The target is the HigA family addiction module antidote protein.

Target sequence: MMRNQMRPIHPGEILREEFVVPFGMSGNALARALHVPANRINAILNESRNLTADTALRLARFFGTTPEFWMNLQKTYELRLAEVSTGVVIQRSIKPNQPGLASPDRSSSPKRSKKVA

Starting nanobody, numbered sequentially along the chain: QVQLVESGGGSVQAGGSLRLSCAASGNTSGMILMGWFRQGPGKEREGVASINYNQGDKYYTDSVKGRFTISQDNAKNTIYLQMNSLKPEDTAMYFCAGLLYLPLSPGDYELKIYWGRGTQVTVSS

Structure prediction before any mutation:
């Protein structure tokens, strides 16, 4: 099975594919609505710029989401990107805490419906 | 769960007007965007107009600017599309759509688009 959920998903992909494109917006129109320069929004939509807390607050206010929705997308993206790029090196070079000290287990949480789209 | 029901479609001669309605029912808490889409014969579905459900800002595709107006009832459960100066190229099945955002347990959420069944608009020359 493919694990598509393992690839890093930039928050700009979610903003573009679930909000902007389906509802016929442009990056410039969204930037005007958010009172920010157009290049900030267009760079996020093109996945070349990180989504900051300031942008998250503006998106949440405008769309009616929580700011945490956007920040969690950015956090997950950064962790996945780091895992893909340096995860093997980290696993090889840093020894985990001893297993007898940390017996993890747990709780097989069921998967949630989906990360956006 | 949300249901969207379009009405107001029909046949009209070029230059005429029609007004579409889309009523949302069910649990609409969490609705953040609503909009109109259309699909002409043999074509892909395209966005026509949308409205930010909470702020009221409106967006239009270029081919309908100045001719179509999206609007929202005071209760925010119904949107409309006033279509003026209709052209044969506007002939399509028109669909209403709504985007809902629902935060669930901490760190979890649901983001879902609901679609209506569509209403036909036919513009004869």
């Amino acid at each position: 099975m493919m694990r598509n959920q393992m690839r890093p998903i930039h928050p700009g992909e979610i903003l573009r594919e679930e909000f902007v494109v389906p509802f016929g917006m442009s990056g410039n129109a969204l930037a005007r609505a958010l009172h920010v320069p157009a290049n900030r929004i267009n760079a996020i939509l093109n996945e070349s710029r990180n989504l900051t807390a300031d942008t998250a607050l503006r998106l949440a206010r405008f769309f009616g989401t929580t700011p945490e929705f956007w920040m969690n997308l950015q956090k997950t993206y950064e962790l996945r990107l780091a895992e893909v790029s340096t995860g093997v090196v980290i696993q090889r070079s840093i020894k985990p805490n001893q297993p007898g000290l940390a017996s993890p287990d747990r709780s097989s949480s069921p998967k949630r419906s989906k990360k956006v789209a | 769960q949300v249901q969207l029901v379009e009405s107001g479609g029909g046949s009209v001669q070029a230059g005429g007007s029609l007004r579409l309605s889309c009523a949302a029912s069910g649990n609409t808490s969490g609705m953040i965007l609503m909009g109109w889409f259309r699909q002409g014969p043999g074509k892909e579905r395209e966005g026509v107009a949308s409205i930010n459900y909470n702020q009221g800002d409106k967006y239009y595709t270029d081919s309908v600017k100045g001719r179509f107006t999206i609007s929202q009832d005071n209760a925010k459960n119904t949107i409309y599309l006033q279509m003026n100066s209709l052209k044969p190229e506007d002939t399509a099945m028109y669909f209403c759509a709504g985007l809902l955002y629902l935060p669930l347990s901490p760190g979890d959420y649901e983001l879902k688009i609901y679609w209506g069944r569509g209403t036909q608009v036919t513009v004869s020359s």

All structures and binding effects described here are computed predictions, not experimental measurements.

The first candidate carries Asn54Val+Ile113His. In the binder's CDR2, Asn54 only grazes target Phe63 and Gly64, while Ile113 in CDR3 rests against target Pro22. The pair is predicted to improve binding, and this candidate becomes the parent for further swaps. Val54 stays peripheral, but His113 hydrogen-bonds to both the backbone and side chain of target Glu18 and packs against Glu18, Pro22 and Phe23. A ring that can both pack and hydrogen-bond is the likelier source of the gain, though neither swap is tested alone.

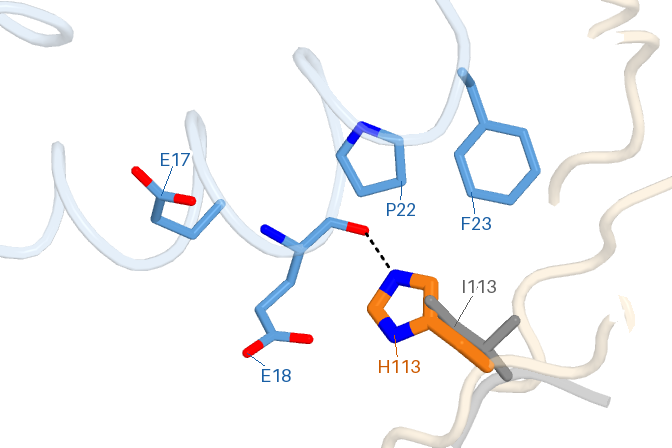
Ile113His near target Glu18, Pro22 and Phe23, with the old side chain gray, the new one orange and target residues blue. The close-ups each come from a single predicted structure, whose polar contacts are dashed; some don't hold up in repeat predictions, and the text doesn't count them.

Ile32Leu alters a CDR1 residue that touches target Phe19, Phe63 and Gly64. The candidate is predicted to bind more weakly, so the parent stays. Leu32 still reaches Phe19 and Gly64 but loses Phe63. Moving the side chain's branch point seems, in this parent, to give up packing with nothing in return.

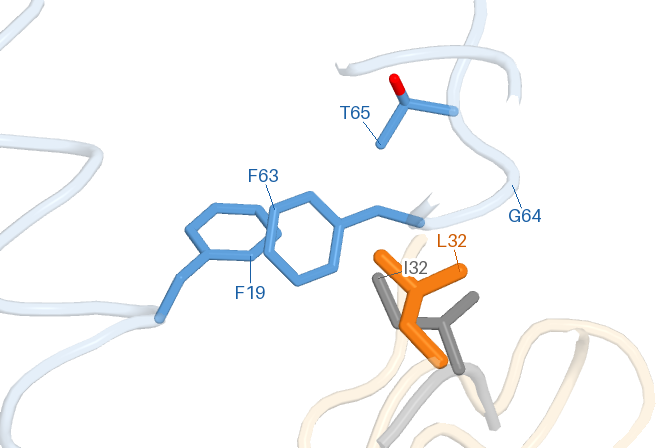
Ile32Leu beside target Phe19, Phe63, Gly64 and Thr65.

Tyr101Leu replaces a CDR3 tyrosine that lies against target Thr65 and Phe69 and hydrogen-bonds to Thr66. The swap is predicted to impair binding severely and is dropped. No reliable bound arrangement emerges, so new contacts cannot be read. Leucine remains hydrophobic but has neither the flat ring nor the hydroxyl, and either loss could matter.

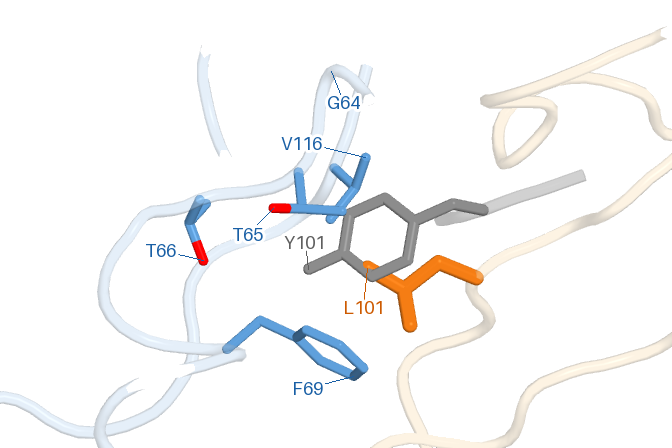
Tyr101Leu with target Thr65, Thr66 and Phe69.

In Leu33Phe+Ala97Trp, both side chains grow. Leu33 in CDR1 nestles among target Phe19, Phe23, Met25 and Phe63, and Ala97 in CDR3 just brushes Phe23. This candidate is predicted to bind far more weakly and is set aside. Its placement on the target is uncertain. Added rings may overcrowd an area already filled by the target's phenylalanines, although the two effects cannot be separated.

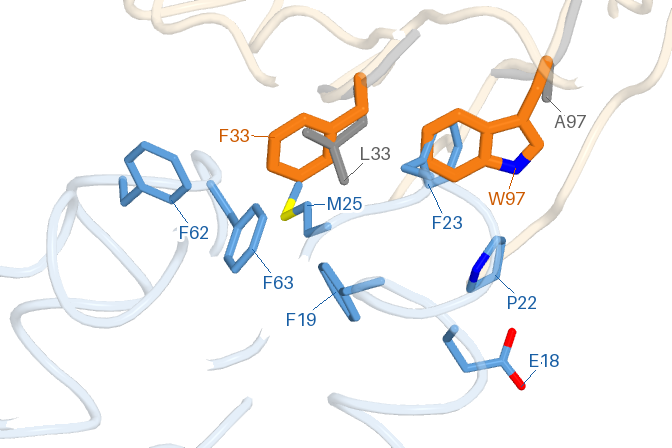
Leu33Phe+Ala97Trp laid onto the parent's pose, near target Phe19, Phe23, Met25 and Phe63.

Asn52Trp+Tyr109Val spans two loops. Asn52 in CDR2 hydrogen-bonds to the backbone of target Phe62, and Tyr109 in CDR3 leans on target Phe69. Together the swaps are predicted to impair binding greatly, leaving the parent unchanged. The modelled complex is too uncertain to inspect. Tryptophan may be too bulky beside Phe62, and shortening residue 109 may add to the cost.

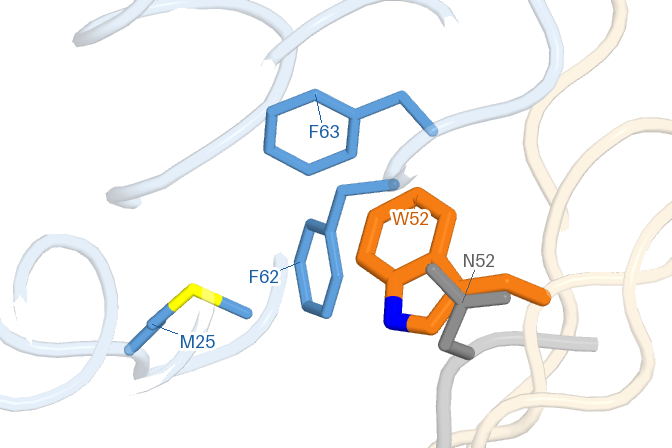
Asn52Trp next to target Met25, Phe62 and Phe63.

Leu99Phe+Tyr101Lys lies within CDR3, where Leu99 contacts target Phe19 and Phe23, and Tyr101 meets target Thr65, Thr66 and Phe69. The candidate is predicted to bind much more weakly and is discarded. It has no dependable pose. Phenylalanine adds bulk and lysine puts a flexible, charged chain where a ring was, so either could disturb the fit.

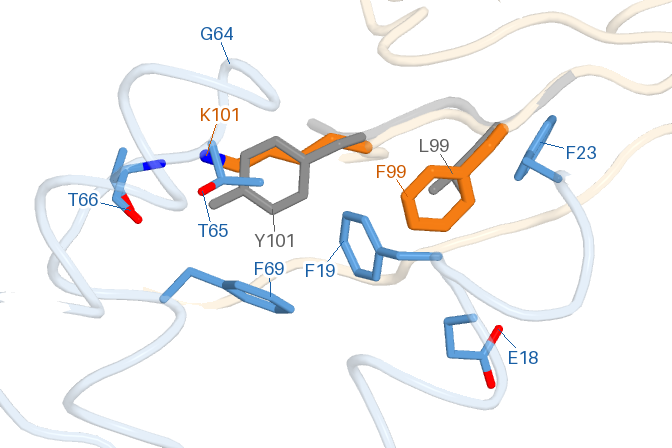
Leu99Phe+Tyr101Lys laid onto the parent's pose, with target Phe19, Phe23, Thr65, Thr66 and Phe69.

Tyr101Val puts a short, branched residue in place of the tyrosine that spans target Thr65, Thr66 and Phe69. It is predicted to impair binding sharply, and the parent keeps Tyr101. The binder cannot be placed with confidence. Valine probably falls short of Phe69 and, like leucine, has no side-chain group to bond with Thr66, suggesting that hydrophobicity alone is not enough here.

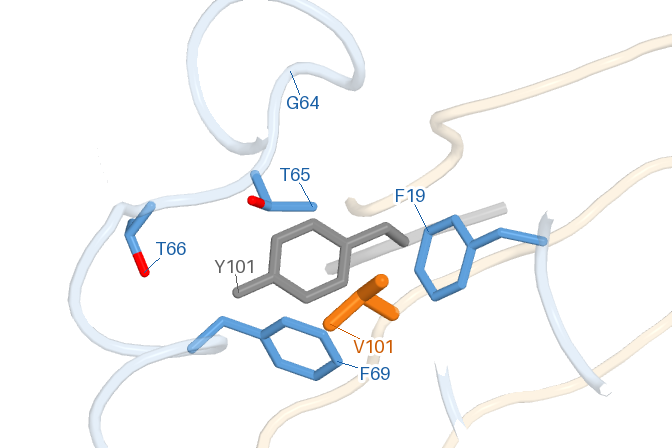
Tyr101Val facing target Thr65, Thr66 and Phe69.

The next candidate is Tyr59Met+Leu99Phe. Tyr59 in CDR2 sits against target Ala29 and Phe62, and Leu99 against target Phe19 and Phe23. It is predicted to bind far more weakly, so neither swap is kept. No trustworthy contacts are available. Methionine gives up a broad, rigid surface, but Leu99Phe has now appeared in two strongly disfavored pairs, which casts suspicion on it.

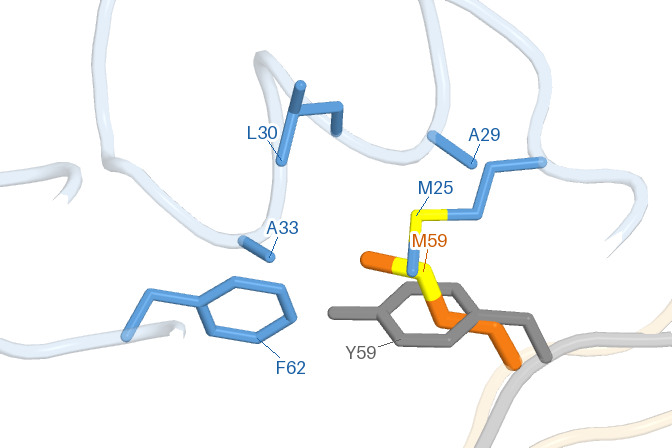
Tyr59Met near target Met25, Ala29, Ala33 and Phe62.

Tyr101Phe+Leu111Asp removes the hydroxyl from the tyrosine bonded to target Thr66 and replaces a CDR3 leucine that contacts target Glu18 and Phe19. The combination is predicted to impair binding heavily and is rejected. The bound geometry is unresolved. Aspartate would bring a negative charge next to Glu18 and remove nonpolar cover from Phe19, so this result cannot show whether the hydroxyl itself is needed.

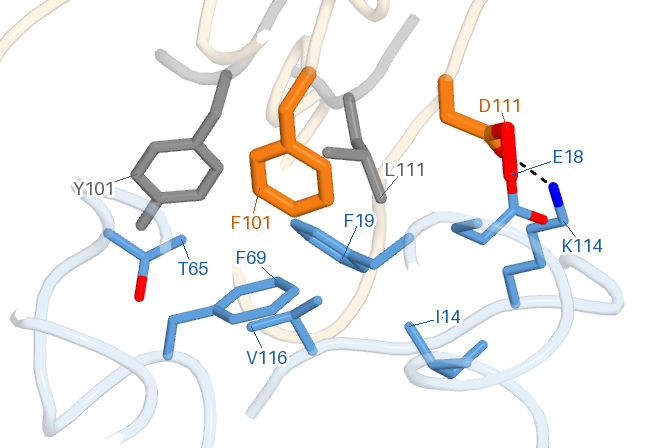
Tyr101Phe+Leu111Asp among target Glu18, Phe19, Thr65 and Phe69.

Leu99Phe now comes alone, changing only the leucine that touches target Phe19 and Phe23. The candidate is predicted to bind much more weakly, and Leu99 stays. Again there is no reliable pose. This swap is enough to account for the losses in both earlier pairs containing it, without clearing its partners. Aromatic neighbors do not necessarily welcome another ring, and the space probably suits leucine's smaller, more adaptable shape.

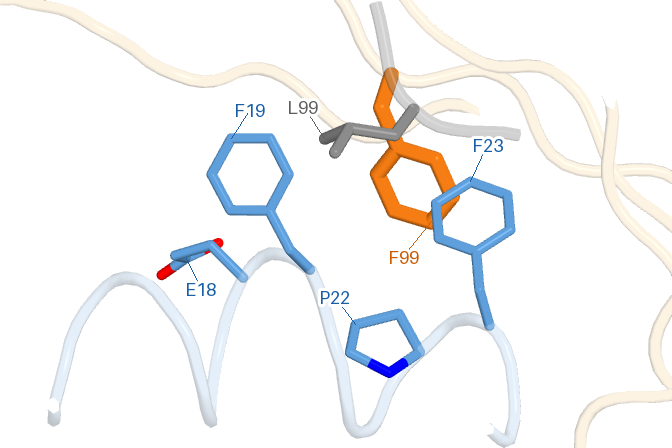
Leu99Phe with target Glu18, Phe19, Pro22 and Phe23.

Gly35Phe+Tyr59Phe changes a CDR1 glycine in faint contact with target Phe23, along with the tyrosine resting on target Ala29 and Phe62. These swaps are predicted to impair binding severely and are not carried forward. The complex is poorly defined. Fitting a whole ring where there was no side chain seems more disruptive than removing a hydroxyl, but neither change is isolated.

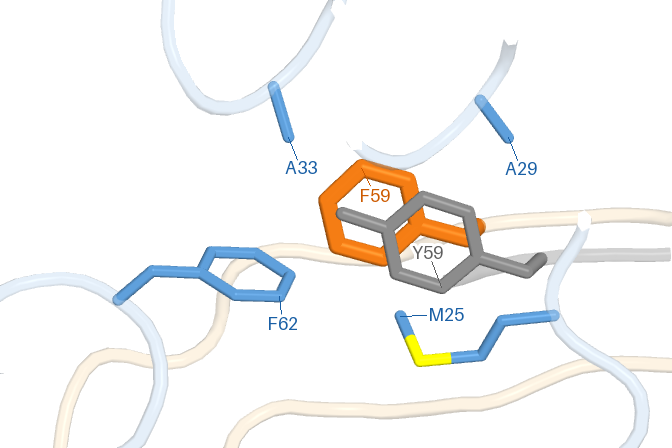
Tyr59Phe beside target Met25, Ala29, Ala33 and Phe62.

Tyr101Ser+Leu111Tyr shrinks the residue facing target Thr65, Thr66 and Phe69 and enlarges the one facing target Glu18 and Phe19. The candidate is predicted to bind far more weakly, so the parent stands. No clear binding mode is found. Serine has a hydroxyl but lacks tyrosine's reach and packing surface, and a ring at position 111 may bring crowding of its own.

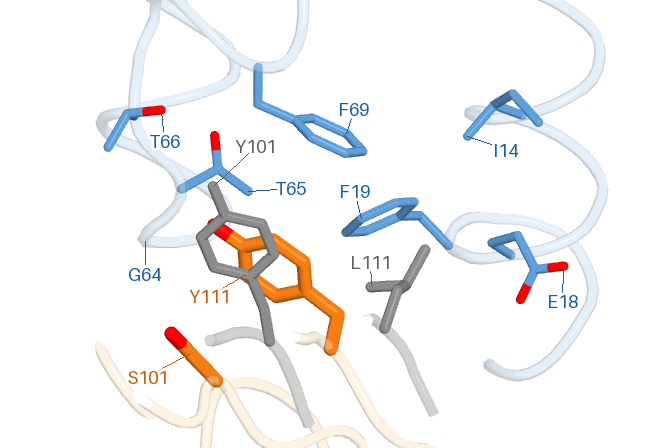
Tyr101Ser+Leu111Tyr near target Glu18, Phe19, Thr65, Thr66 and Phe69.

Asn52Val+Gly98Ala replaces the asparagine bonded to the backbone of target Phe62 and a CDR3 glycine that skims target Phe23. This candidate is predicted to bind more tightly and becomes the parent. Val52 trades the hydrogen bond for packing against Phe62, while Ala98 still hardly meets Phe23. Elsewhere, binder Gln55 loses its hydrogen bond to the backbone of target Arg61, and binder Tyr109 leaves target Phe69. Compact valine may suit Phe62 where tryptophan would be too large, and alanine may stiffen CDR3, but the gain belongs to the pair.

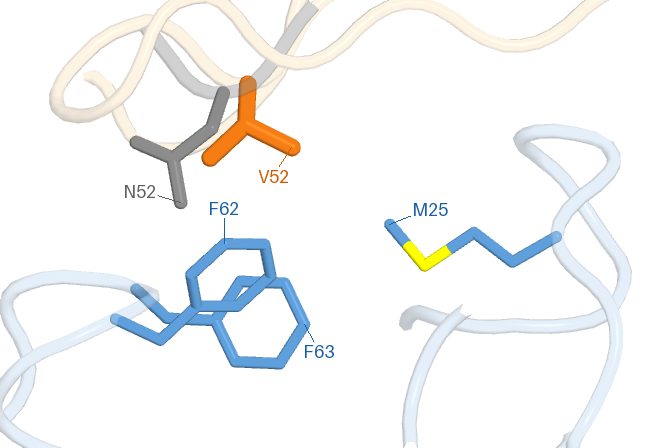
Asn52Val next to target Met25, Phe62 and Phe63.

Gln55Asn shortens a CDR2 side chain that lies against target Phe62 in this parent. The swap is predicted to impair binding, so Gln55 is retained. Asn55 makes only glancing contact with Phe62. Because the amide is preserved, the loss probably reflects the reach provided by one methylene group.

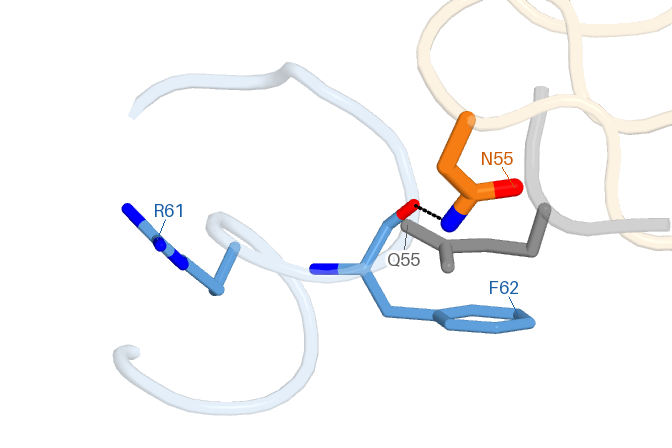
Gln55Asn with target Arg61 and Phe62.

Ile32Leu is tried on the current parent, where Ile32 touches target Phe19 and Phe63. This time the candidate is predicted to bind more tightly, and it becomes the parent. Leu32 again keeps Phe19 and gives up Phe63, but now gains target Gly64 and Thr65. The two parents differ only by Asn52Val+Gly98Ala, which may shift the loops enough to make the trade worthwhile. A swap's effect can depend on the sequence around it.

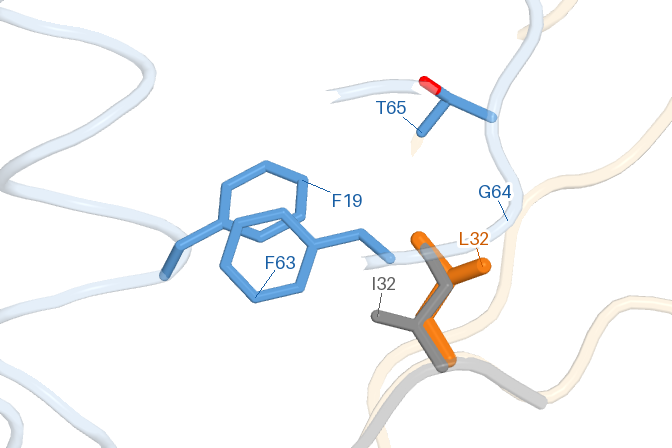
Ile32Leu among target Phe19, Phe63, Gly64 and Thr65.

Leu33Ile+Tyr53Ile alters the leucine surrounded by target Phe19, Phe23, Met25 and Phe63, plus a CDR2 tyrosine with no lasting target contact. The pair is predicted to improve binding and is kept. Ile33 holds on to the phenylalanines but loses Met25, and Ile53 makes no persistent contact either. The contacts do not explain this gain, and neither swap can be credited alone.

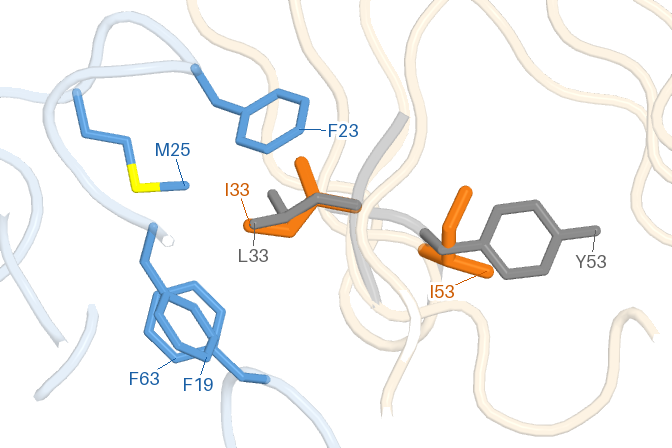
Leu33Ile+Tyr53Ile with target Phe19, Phe23, Met25 and Phe63.

The best design overall carries Ile32Leu+Leu33Ile+Asn52Val+Tyr53Ile+Asn54Val+Gly98Ala+Ile113His and is predicted to bind far more tightly than the starting nanobody.

Final sequence: QVQLVESGGGSVQAGGSLRLSCAASGNTSGMLIMGWFRQGPGKEREGVASIVIVQGDKYYTDSVKGRFTISQDNAKNTIYLQMNSLKPEDTAMYFCAALLYLPLSPGDYELKHYWGRGTQVTVSS

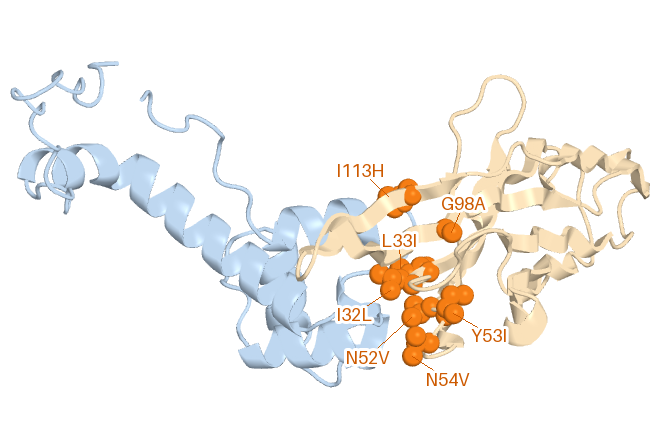
The final complex, with the target pale blue, the binder pale orange and side chains that differ from the start as orange spheres.

The predictions favor a binder that covers the target's aromatic patch of Phe19, Phe23, Phe62 and Phe63 with compact aliphatic side chains. Binder Ile33 and Leu99 both meet target Phe19 and Phe23, Leu32 meets target Phe19 and Gly64, and Val52 meets target Phe62 and Phe63. The choice between leucine and isoleucine is worth revisiting whenever nearby residues change. Binder Phe37 and Ser50 also engage target Phe23, though neither is varied, and binder Tyr59 covers target Met25 and Ala29.

Around this patch, the favored side chains combine packing with hydrogen bonding: histidine at binder position 113 for target Glu18, tyrosine at 101 for target Thr66 and Phe69, and glutamine at 55, which reaches target Phe62 and regains its bond to the Arg61 backbone in the final design. Binder Leu111 adds nonpolar contact with target Glu18, Phe19 and Phe69.

The clearest changes to avoid, according to the predictions, are phenylalanine at binder position 99, an aliphatic replacement for Tyr101 and a shorter side chain at 55. Large rings at 33, 35, 52, 97 or 111, and charges at 101 or 111, also appear in strongly disfavored candidates, but only alongside another swap, so the case against each is less certain.